# Antibody variants against a bacterial antibiotic biosynthesis monooxygenase

## The target and its site

The target is a small protein of the antibiotic biosynthesis monooxygenase family, from Pseudomonadota. The site considered here spans a helical stretch rich in glutamate, the loop that follows it, and a strand near the C terminus. The binder is an antibody Fv, made of the variable domains VH and VL.

Target sequence: MSKQITVLAIARAKPGMEAELGKRLLAMVEPSRTEEGCISYDMHQSNEDPAVWMAYETWRSDEDLTLHFEKPYLRAFAETAEEVVAEPINIQKFSIKS

Starting design: VH: QVQLQQSGPRLVRPSQTLSLTCAISGDSITKKFKDWSWIRQSPSRGLEWLGRTSFRKGWTNYYAVSVKSRITVNPDTSRNQFTLQLNSVTPEDTALYYCARLNVLYAGSLTVDYWGQGTLVTVSS VL: QSALTQPASVSGSPGQSITISCTGTSSDFPYYNGVSWYQQHPDKAPKVLLYDGFIRASGVSSRFSGSKSGNTASLTISGLQAEDQADYHCSSLTSDGAIVFGGGTKLTVL

Structure prediction before any mutation:
Amino acid sequence: MSKQITVLAIARAKPGMEAELGKRLLAMVEPSRTEEGCISYDMHQSNEDPAVWMAYETWRSDEDLTLHFEKPYLRAFAETAEEVVAEPINIQKFSIKS
Amino acid sequence: QVQLQQSGPRLVRPSQTLSLTCAISGDSITKKFKDWSWIRQSPSRGLEWLGRTSFRKGWTNYYAVSVKSRITVNPDTSRNQFTLQLNSVTPEDTALYYCARLNVLYAGSLTVDYWGQGTLVTVSS
Amino acid sequence: QSALTQPASVSGSPGQSITISCTGTSSDFPYYNGVSWYQQHPDKAPKVLLYDGFIRASGVSSRFSGSKSGNTASLTISGLQAEDQADYHCSSLTSDGAIVFGGGTKLTVL
């Protein structure tokens, strides 16, 4: 069976879009938490730079993460992300080792 | 409904310049997080990326080392199209040429999400 | 840049699972999730199957999945069907902003 996956997703808002990016990211929190494969899903804003947002996510498996990216609300966010993000979104996957 | 429509000659003589055009409908050539690319395919080399143009604060071009000295990719915002110009062609440039849109939303990835219909270009006397 | 290494051909029977490998150097894979996979039927342009090593494109069956370990990416097709018979290509973004493709794999469904 697939192992648990930790995800860090980091996005930077365009100037003037800090609150709008945050609004769109926060809107994904409750739907994501209802997914069967979602262990945890916590949205963060940088204390040093309000343009920077980070999702800290834990998923049961790689397949569950793949299913997450297929959700309509994820695809909708991706289709309009250019309106609010300044640079490509950085998504990194980790395996727990402790 | 993004569509990439290719046009250009299918026969080019050795030492001449191969020129192809890709017209974009259903999208803007300046859409952020999309790059515009030329890729060719031949039996001997498979798929081969040739170059791309990227719009951020301005236009930046990236070219494959194998063709860097001979290639130009030109965006044309007024016509919503981009072109390939490959100078000094030889029969080894005979291939099926595709234009392509690249998705760059996620860092570290360039994925072709739309392909043109393909243009078979033969370089021969 | 050299092409990524894929097996020239693989085969399987309907209902079986197969895996297609895509191997490069560390300079070919500077980004963990930067591998893409494409399916190409005869006389057709390729179409994207997987973004970023694991994200399925819209309309792609869950029978297709991707993984990567070290310098080898893998495409797995479970429950093989006749329509899966096609050529399969991988690609990666290199650190200098180039794209490198694999040599392609012909899948035959027997």

All structures and effects on binding described here are computed predictions, and none is an experimental measurement. Residues are numbered sequentially along each chain, without an antibody numbering scheme. Binder residues carry the prefix VH or VL, and residues without a prefix belong to the target.

In the starting model, CDR-H1 lies against E82 and the adjoining loop, while CDR-H3 forms backbone hydrogen bonds with I89. CDR-L1 meets the strand at I91 and K93, and CDR-L2 covers the helical surface from E63 to R75. Each round mutates the working design, meaning the best variant so far, and is judged against it.

## CDR-L2 and CDR-H1 on the helices

Round 1 combines VL Y32S, VL F54V and VL R56F, and is predicted to weaken binding greatly. In the working design, VL Y32 rests against K93, VL F54 contacts L65, T66, F69 and K93, and VL R56 forms salt bridges with E63 and E70. The variant cannot be placed reliably on the target. It shrinks two aromatic side chains and removes a positive charge, and the effects of these changes cannot be separated.

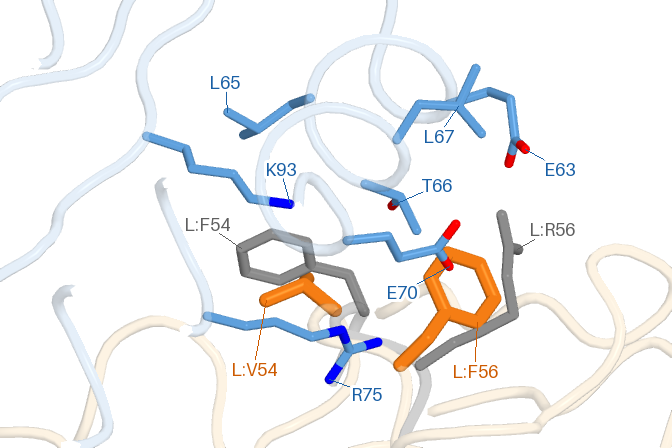
VL R56F and VL F54V are overlaid on the earlier pose near E63, L65, T66 and E70, with old side chains in gray, new ones in orange and target residues in blue. In every panel, a dashed line is a polar contact in that particular model; the discussion ignores those that don't recur across predictions.

In round 2, VH K31E is predicted to bind far worse. The original lysine, in CDR-H1, lies against E82, whereas the glutamate variant has no dependable binding geometry. Repulsion between neighbouring carboxylates is a likely cause.

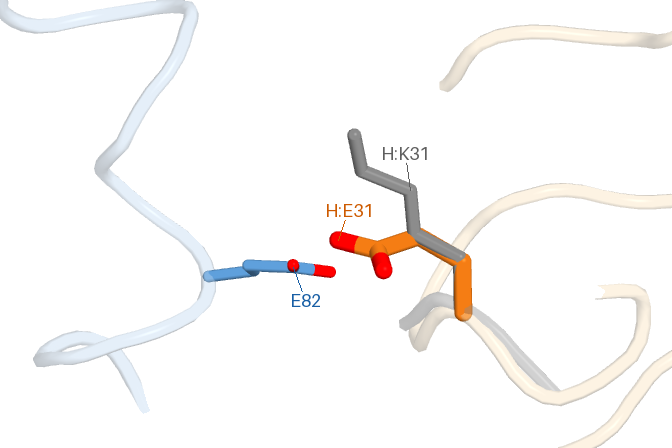
VH K31E is shown beside E82, superimposed on the earlier pose.

Round 3 tries VH K31R, which leaves predicted binding essentially unchanged. Arginine preserves the charge and the contact with E82, and adds a salt bridge to that residue. The bridge brings no evident benefit, perhaps because pairing the charges costs water contacts and side-chain freedom. The working design keeps its lysine.

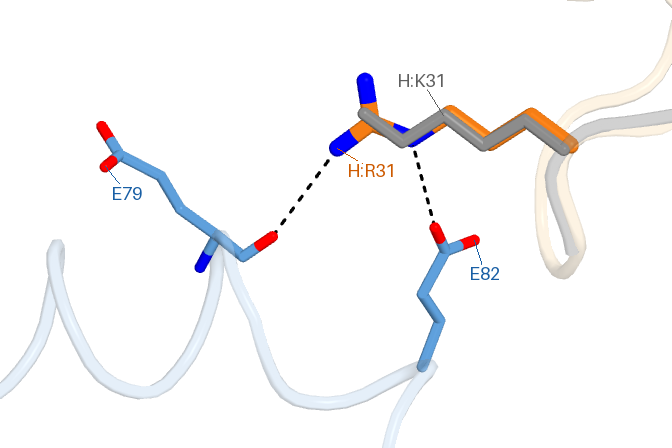
VH K31R appears with E79 and E82.

VH K31M, in round 4, is predicted to weaken binding. Methionine is long and flexible like lysine but offers E82 no countercharge, and the variant's placement is uncertain. The series suggests that charge governs this position, since positive residues fare best, a neutral one worse and a negative one worst.

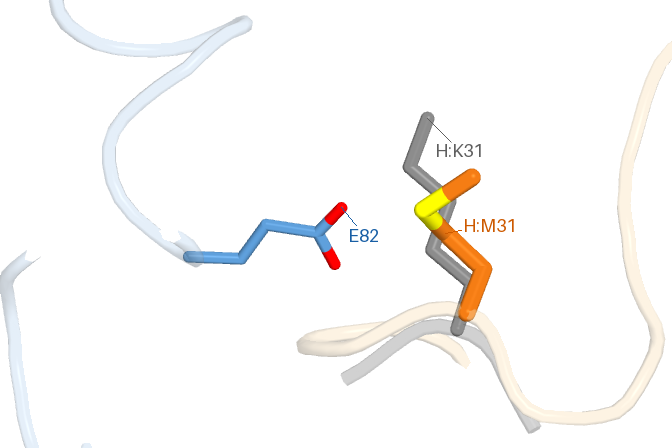
VH K31M is laid onto the earlier pose next to E82.

Round 5 makes VL F54M, and predicted binding is much weaker. The phenylalanine sits among L65, T66, F69 and K93, where the helical surface meets the strand. No trustworthy contacts can be assigned to the methionine, but a flexible chain plausibly fills this space less well than a broad, rigid ring.

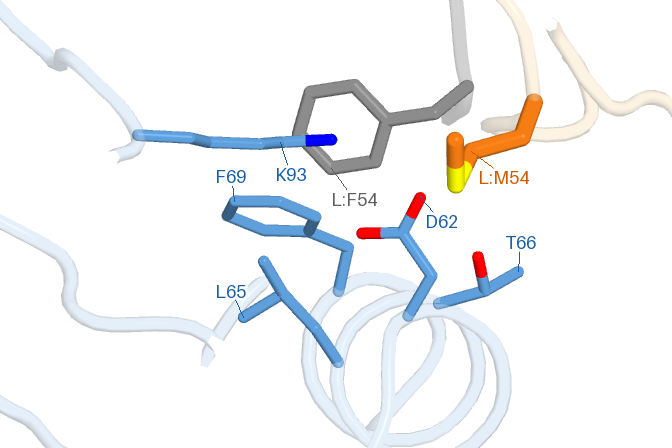
VL F54M is drawn among L65, T66, F69 and K93.

## The strand edge and its flanks

In round 6, the CDR-H3 mutation VH A107S is predicted to bind worse. The alanine touches N90 and shares a backbone hydrogen bond with I89, while the serine variant has no well-defined position. Serine could in principle make the same bond, so the contacts do not explain the loss. Its short hydroxyl may compete for nearby backbone groups.

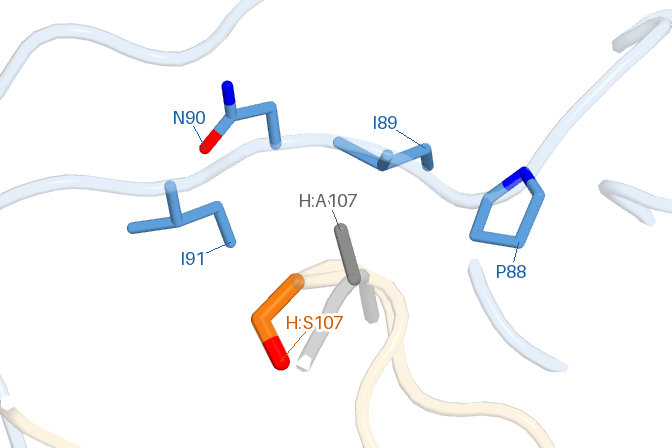
VH A107S is superimposed on the earlier pose alongside I89 and N90.

Round 7 introduces VL R56Y and is predicted to weaken binding sharply. The arginine pairs with both E63 and E70, leans on T66, and hydrogen bonds through its backbone to R75. With tyrosine, no reliable complex emerges. A neutral ring cannot replace the salt bridges, which probably also applies to the phenylalanine of round 1.

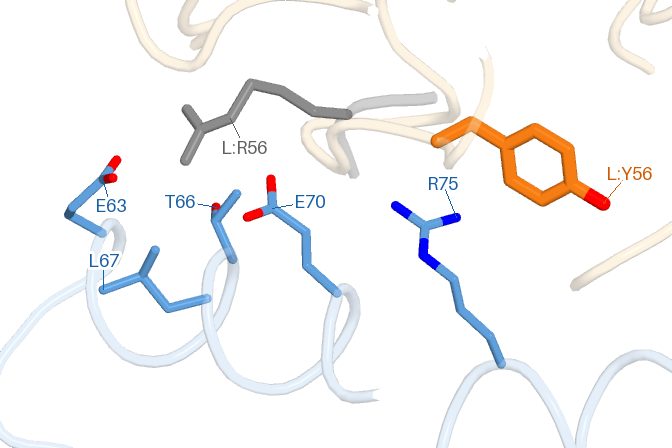
VL R56Y is overlaid on the earlier pose with E63, T66, E70 and R75.

Round 8 joins VH K32R, VH W59P and VH L110F in a variant predicted to bind far worse. VH K32 lies close to the like charge of K14, and arginine retains that charge. Neither VH W59 in CDR-H2 nor VH L110 in CDR-H3 contacts the target consistently, and the variant's docking is unresolved. Altered loop shape is a possible cause, but no single mutation can be blamed.

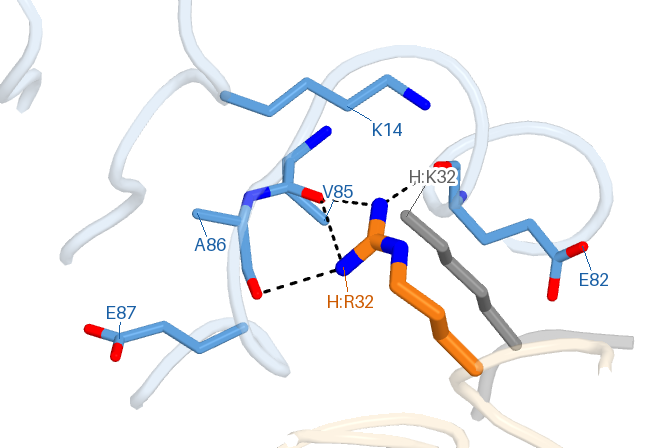
VH K32R is shown with K14, E82 and E87.

With VL N33T, round 9 produces a large predicted weakening of binding. The asparagine side chain in CDR-L1 hydrogen bonds to the backbone of I91, and the threonine variant lacks a credible pose. Threonine is also polar, but it is shorter and branched, so it may not reach the strand.

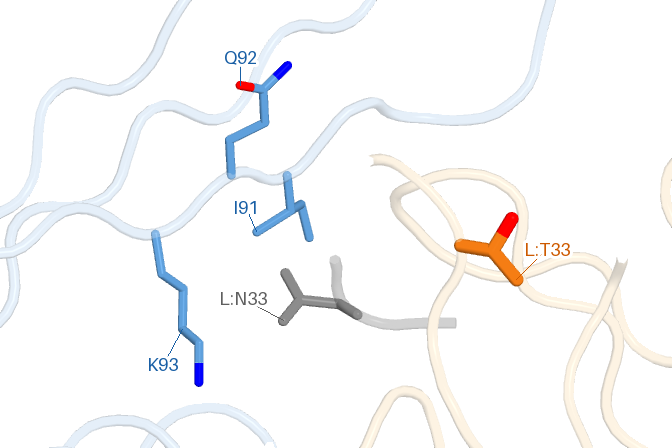
VL N33T is laid onto the earlier pose beside I91, Q92 and K93.

Round 10 combines VH F33I, VH Y106V and VL R56Y, and is predicted to bind much worse. VH F33 normally covers E82, V85, E87 and P88, while VH Y106 lies against the hydrophobic F69, I89 and I91. The new contacts cannot be established. Because VL R56Y is very damaging alone, this round says little about the cost of losing the two VH rings.

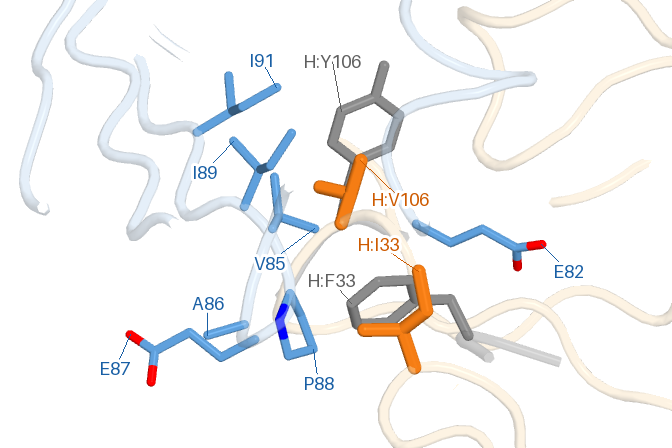
VH F33I and VH Y106V appear with E82, V85, P88, I89 and I91.

In round 11, VL Y32E is predicted to strengthen binding. Both the tyrosine and the glutamate lie against K93. A negative side chain plausibly suits this lysine better, although no salt bridge is seen in the model. The mutation is carried forward into the working design.

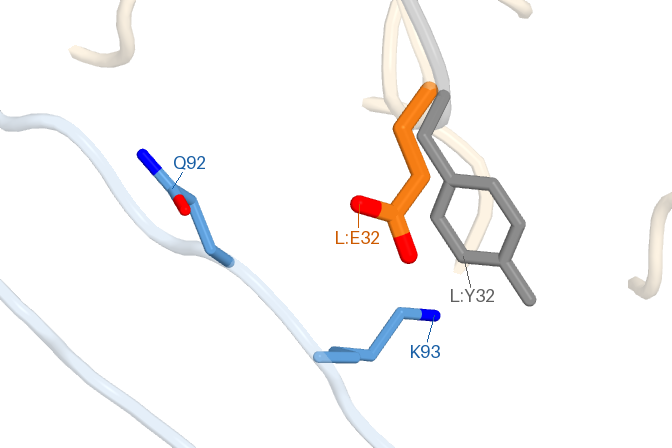
VL Y32E is drawn next to Q92 and K93.

Round 12 adds VH K31R, VH A107K and VL A98N, and the result is predicted to bind better. VH R31 keeps the contact with E82, forms a salt bridge to it, and hydrogen bonds to the backbone of E79. VH K107 preserves alanine's contacts with I89 and N90, so this position need not be small. VL position 98, in CDR-L3, has no persistent target contact before or after. The new arginine bonds may contribute, but VH K31R alone makes no clear difference in round 3, so the gain belongs to the set. All three mutations enter the working design.

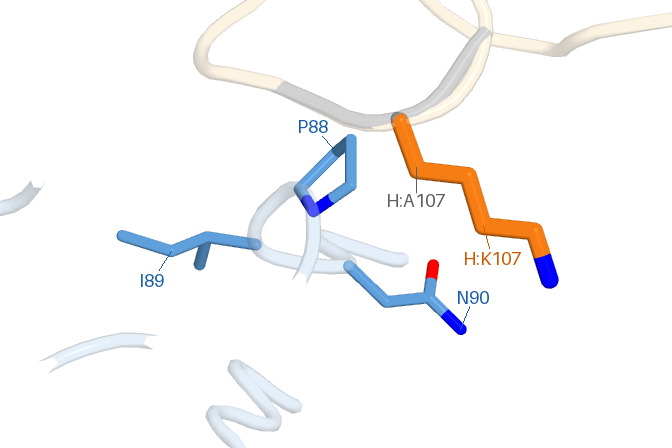
VH A107K is shown along P88, I89 and N90.

## Around the hydrophobic residues F69 and I89

Round 13 makes VL I55W in CDR-L2, which is predicted to weaken binding. Tryptophan touches F69 as isoleucine does, but neighbouring VL F54 loses its contacts with L65 and F69, and VL N33 loses its hydrogen bond to I91. The bulky indole appears to fit only by displacing other parts of VL.

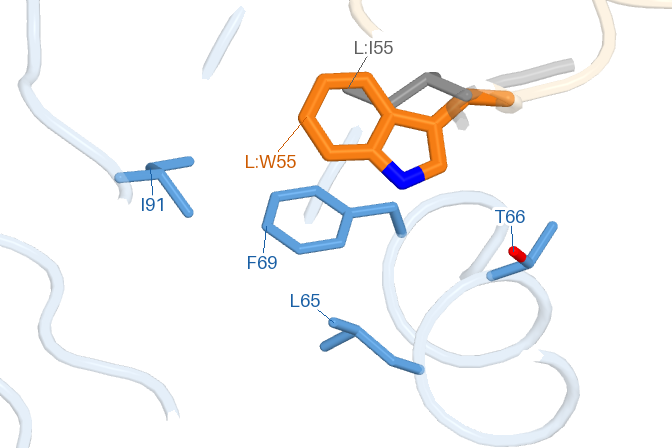
VL I55W appears with L65, T66, F69 and I91.

VH L105F, in round 14, is predicted to bind far worse. In the working design this CDR-H3 leucine contacts A78, A81 and I89 and bonds to the backbone of I89, and phenylalanine retains all of this. The losses lie elsewhere, as VH R31 gives up its bond to E79 and VL E32 parts from K93. The larger ring may shift the whole Fv, although these changes only partly account for so large an effect.

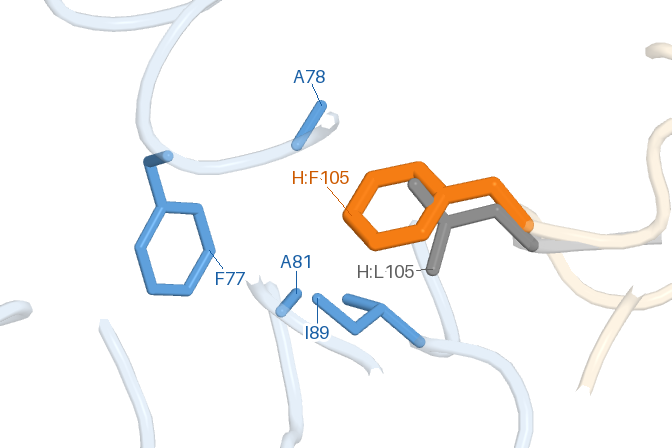
VH L105F is drawn among F77, A78, A81 and I89.

Round 15 brings together VH F33L, VH L102D and VH Y106R, and predicted binding weakens greatly. The variant, which cannot be docked with any certainty, lacks the ring that covers V85 and P88 and puts a charge where tyrosine meets F69, I89 and I91. It also adds a charge at VH position 102, which has no regular target contact but may support CDR-H3. Any of these could contribute.

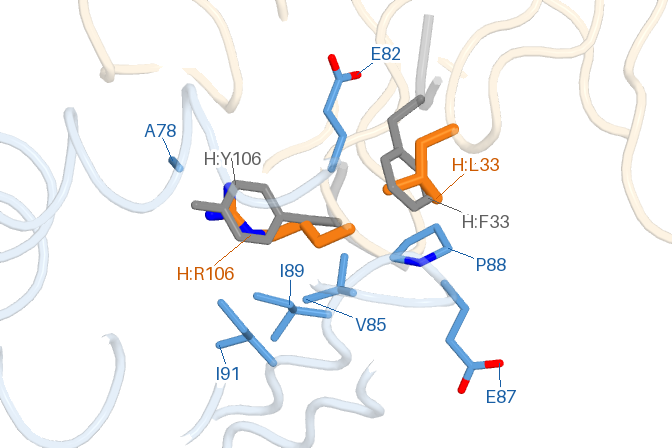
VH F33L and VH Y106R are shown with E82, V85, P88, I89 and I91.

In round 16, VL I55N is predicted to weaken binding severely. Isoleucine presents a nonpolar surface to F69, whereas the asparagine variant finds no convincing placement. Taken with the tryptophan result, this suggests that the position needs a hydrophobic side chain of moderate size.

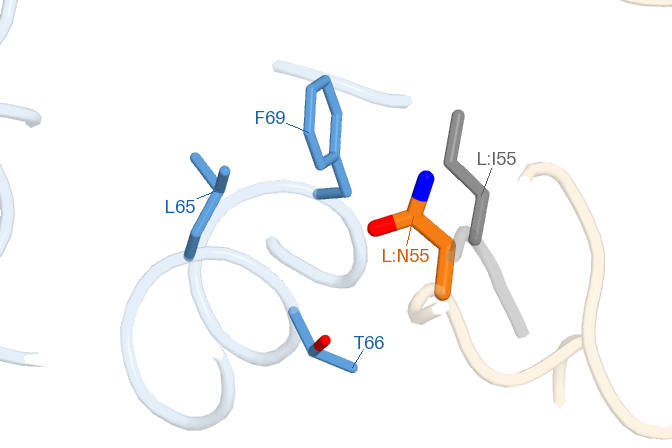
VL I55N appears beside L65, T66 and F69.

Round 17 tries VH L105I, which is predicted to bind worse. Isoleucine keeps the backbone bond to I89 and the contact with A81, but loses leucine's packing against A78 and I89. CDR-L2 also rearranges: VL F54 trades its backbone bond to T66 for a packing contact, while VL R56 leaves T66 and gains a backbone bond to E70. Since leucine and isoleucine are isomers, shape probably matters here as well as size.

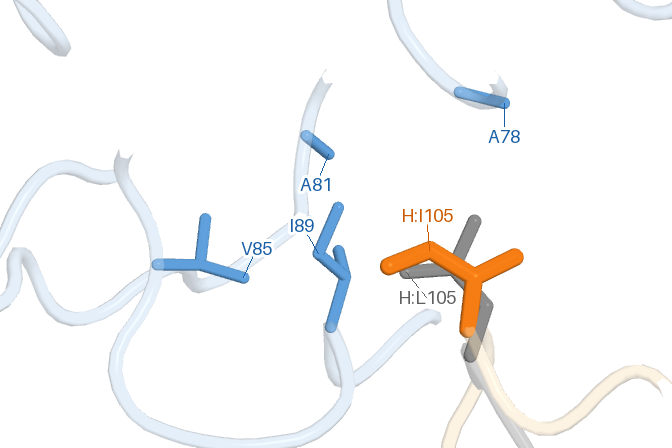
VH L105I is drawn with A78, A81, V85 and I89.

In round 18, VH V104G is predicted to strengthen binding greatly. Valine and glycine both only graze P88, so direct contacts do not explain the gain. Glycine permits backbone angles that valine disfavors, and may let the adjacent CDR-H3 residues settle against I89 with less strain. The mutation is kept.

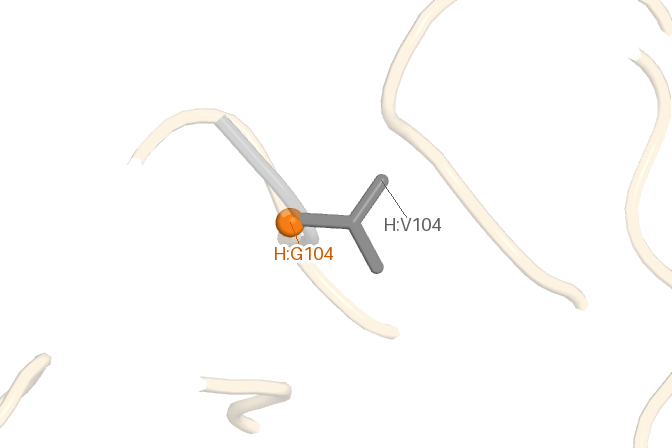
VH V104G is shown with no target residue near enough to be drawn.

## The resulting interface

The best design overall is that of round 18, which is predicted to bind far better than the start. It carries VH K31R, VH V104G, VH A107K, VL Y32E and VL A98N.

Final design: VH: QVQLQQSGPRLVRPSQTLSLTCAISGDSITRKFKDWSWIRQSPSRGLEWLGRTSFRKGWTNYYAVSVKSRITVNPDTSRNQFTLQLNSVTPEDTALYYCARLNGLYKGSLTVDYWGQGTLVTVSS VL: QSALTQPASVSGSPGQSITISCTGTSSDFPYENGVSWYQQHPDKAPKVLLYDGFIRASGVSSRFSGSKSGNTASLTISGLQAEDQADYHCSSLTSDGNIVFGGGTKLTVL

Its interface is modelled with confidence and preserves most of the starting contacts. In addition, VH R31 forms a salt bridge with E82, the backbone of VH K32 bonds to the same glutamate, VH F33 extends to A86, and VL E32 hydrogen bonds to the backbone of K93. VH K32 remains near the like charge of K14.

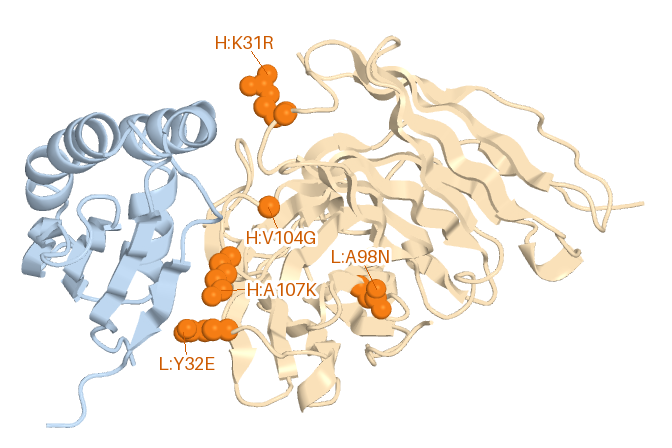
The whole final complex is shown with the target in pale blue, the binder in pale orange and the side chains that differ from the start as orange spheres.

## What the target asks of a binder

At the centre of the site, the predictions favor a CDR-H3 that pairs with the backbone of I89 through VH positions 105 and 107. Leucine fits best of the residues tried at VH 105, and glycine is strongly preferred to valine just before it. VH 107 accommodates alanine or, in combination with other mutations, lysine, while serine fares worse. Around F69, the favored side chains are phenylalanine at VL 54 and isoleucine at VL 55. The rings of VH F33 and VH Y106 also make broad contacts, although neither is tested alone.

Around this core, the predictions favor complementary charge: arginine at VL 56 for E63 and E70, lysine or arginine at VH 31 for E82, and glutamate at VL 32 for K93. Asparagine at VL 33 supplies a hydrogen bond to the strand. They disfavor removing the positive charges that face the helices, shortening that asparagine, placing a polar side chain at VL 55, and crowding VH 105 or VL 55 with an aromatic ring, which keeps its own contacts while others are lost across the interface.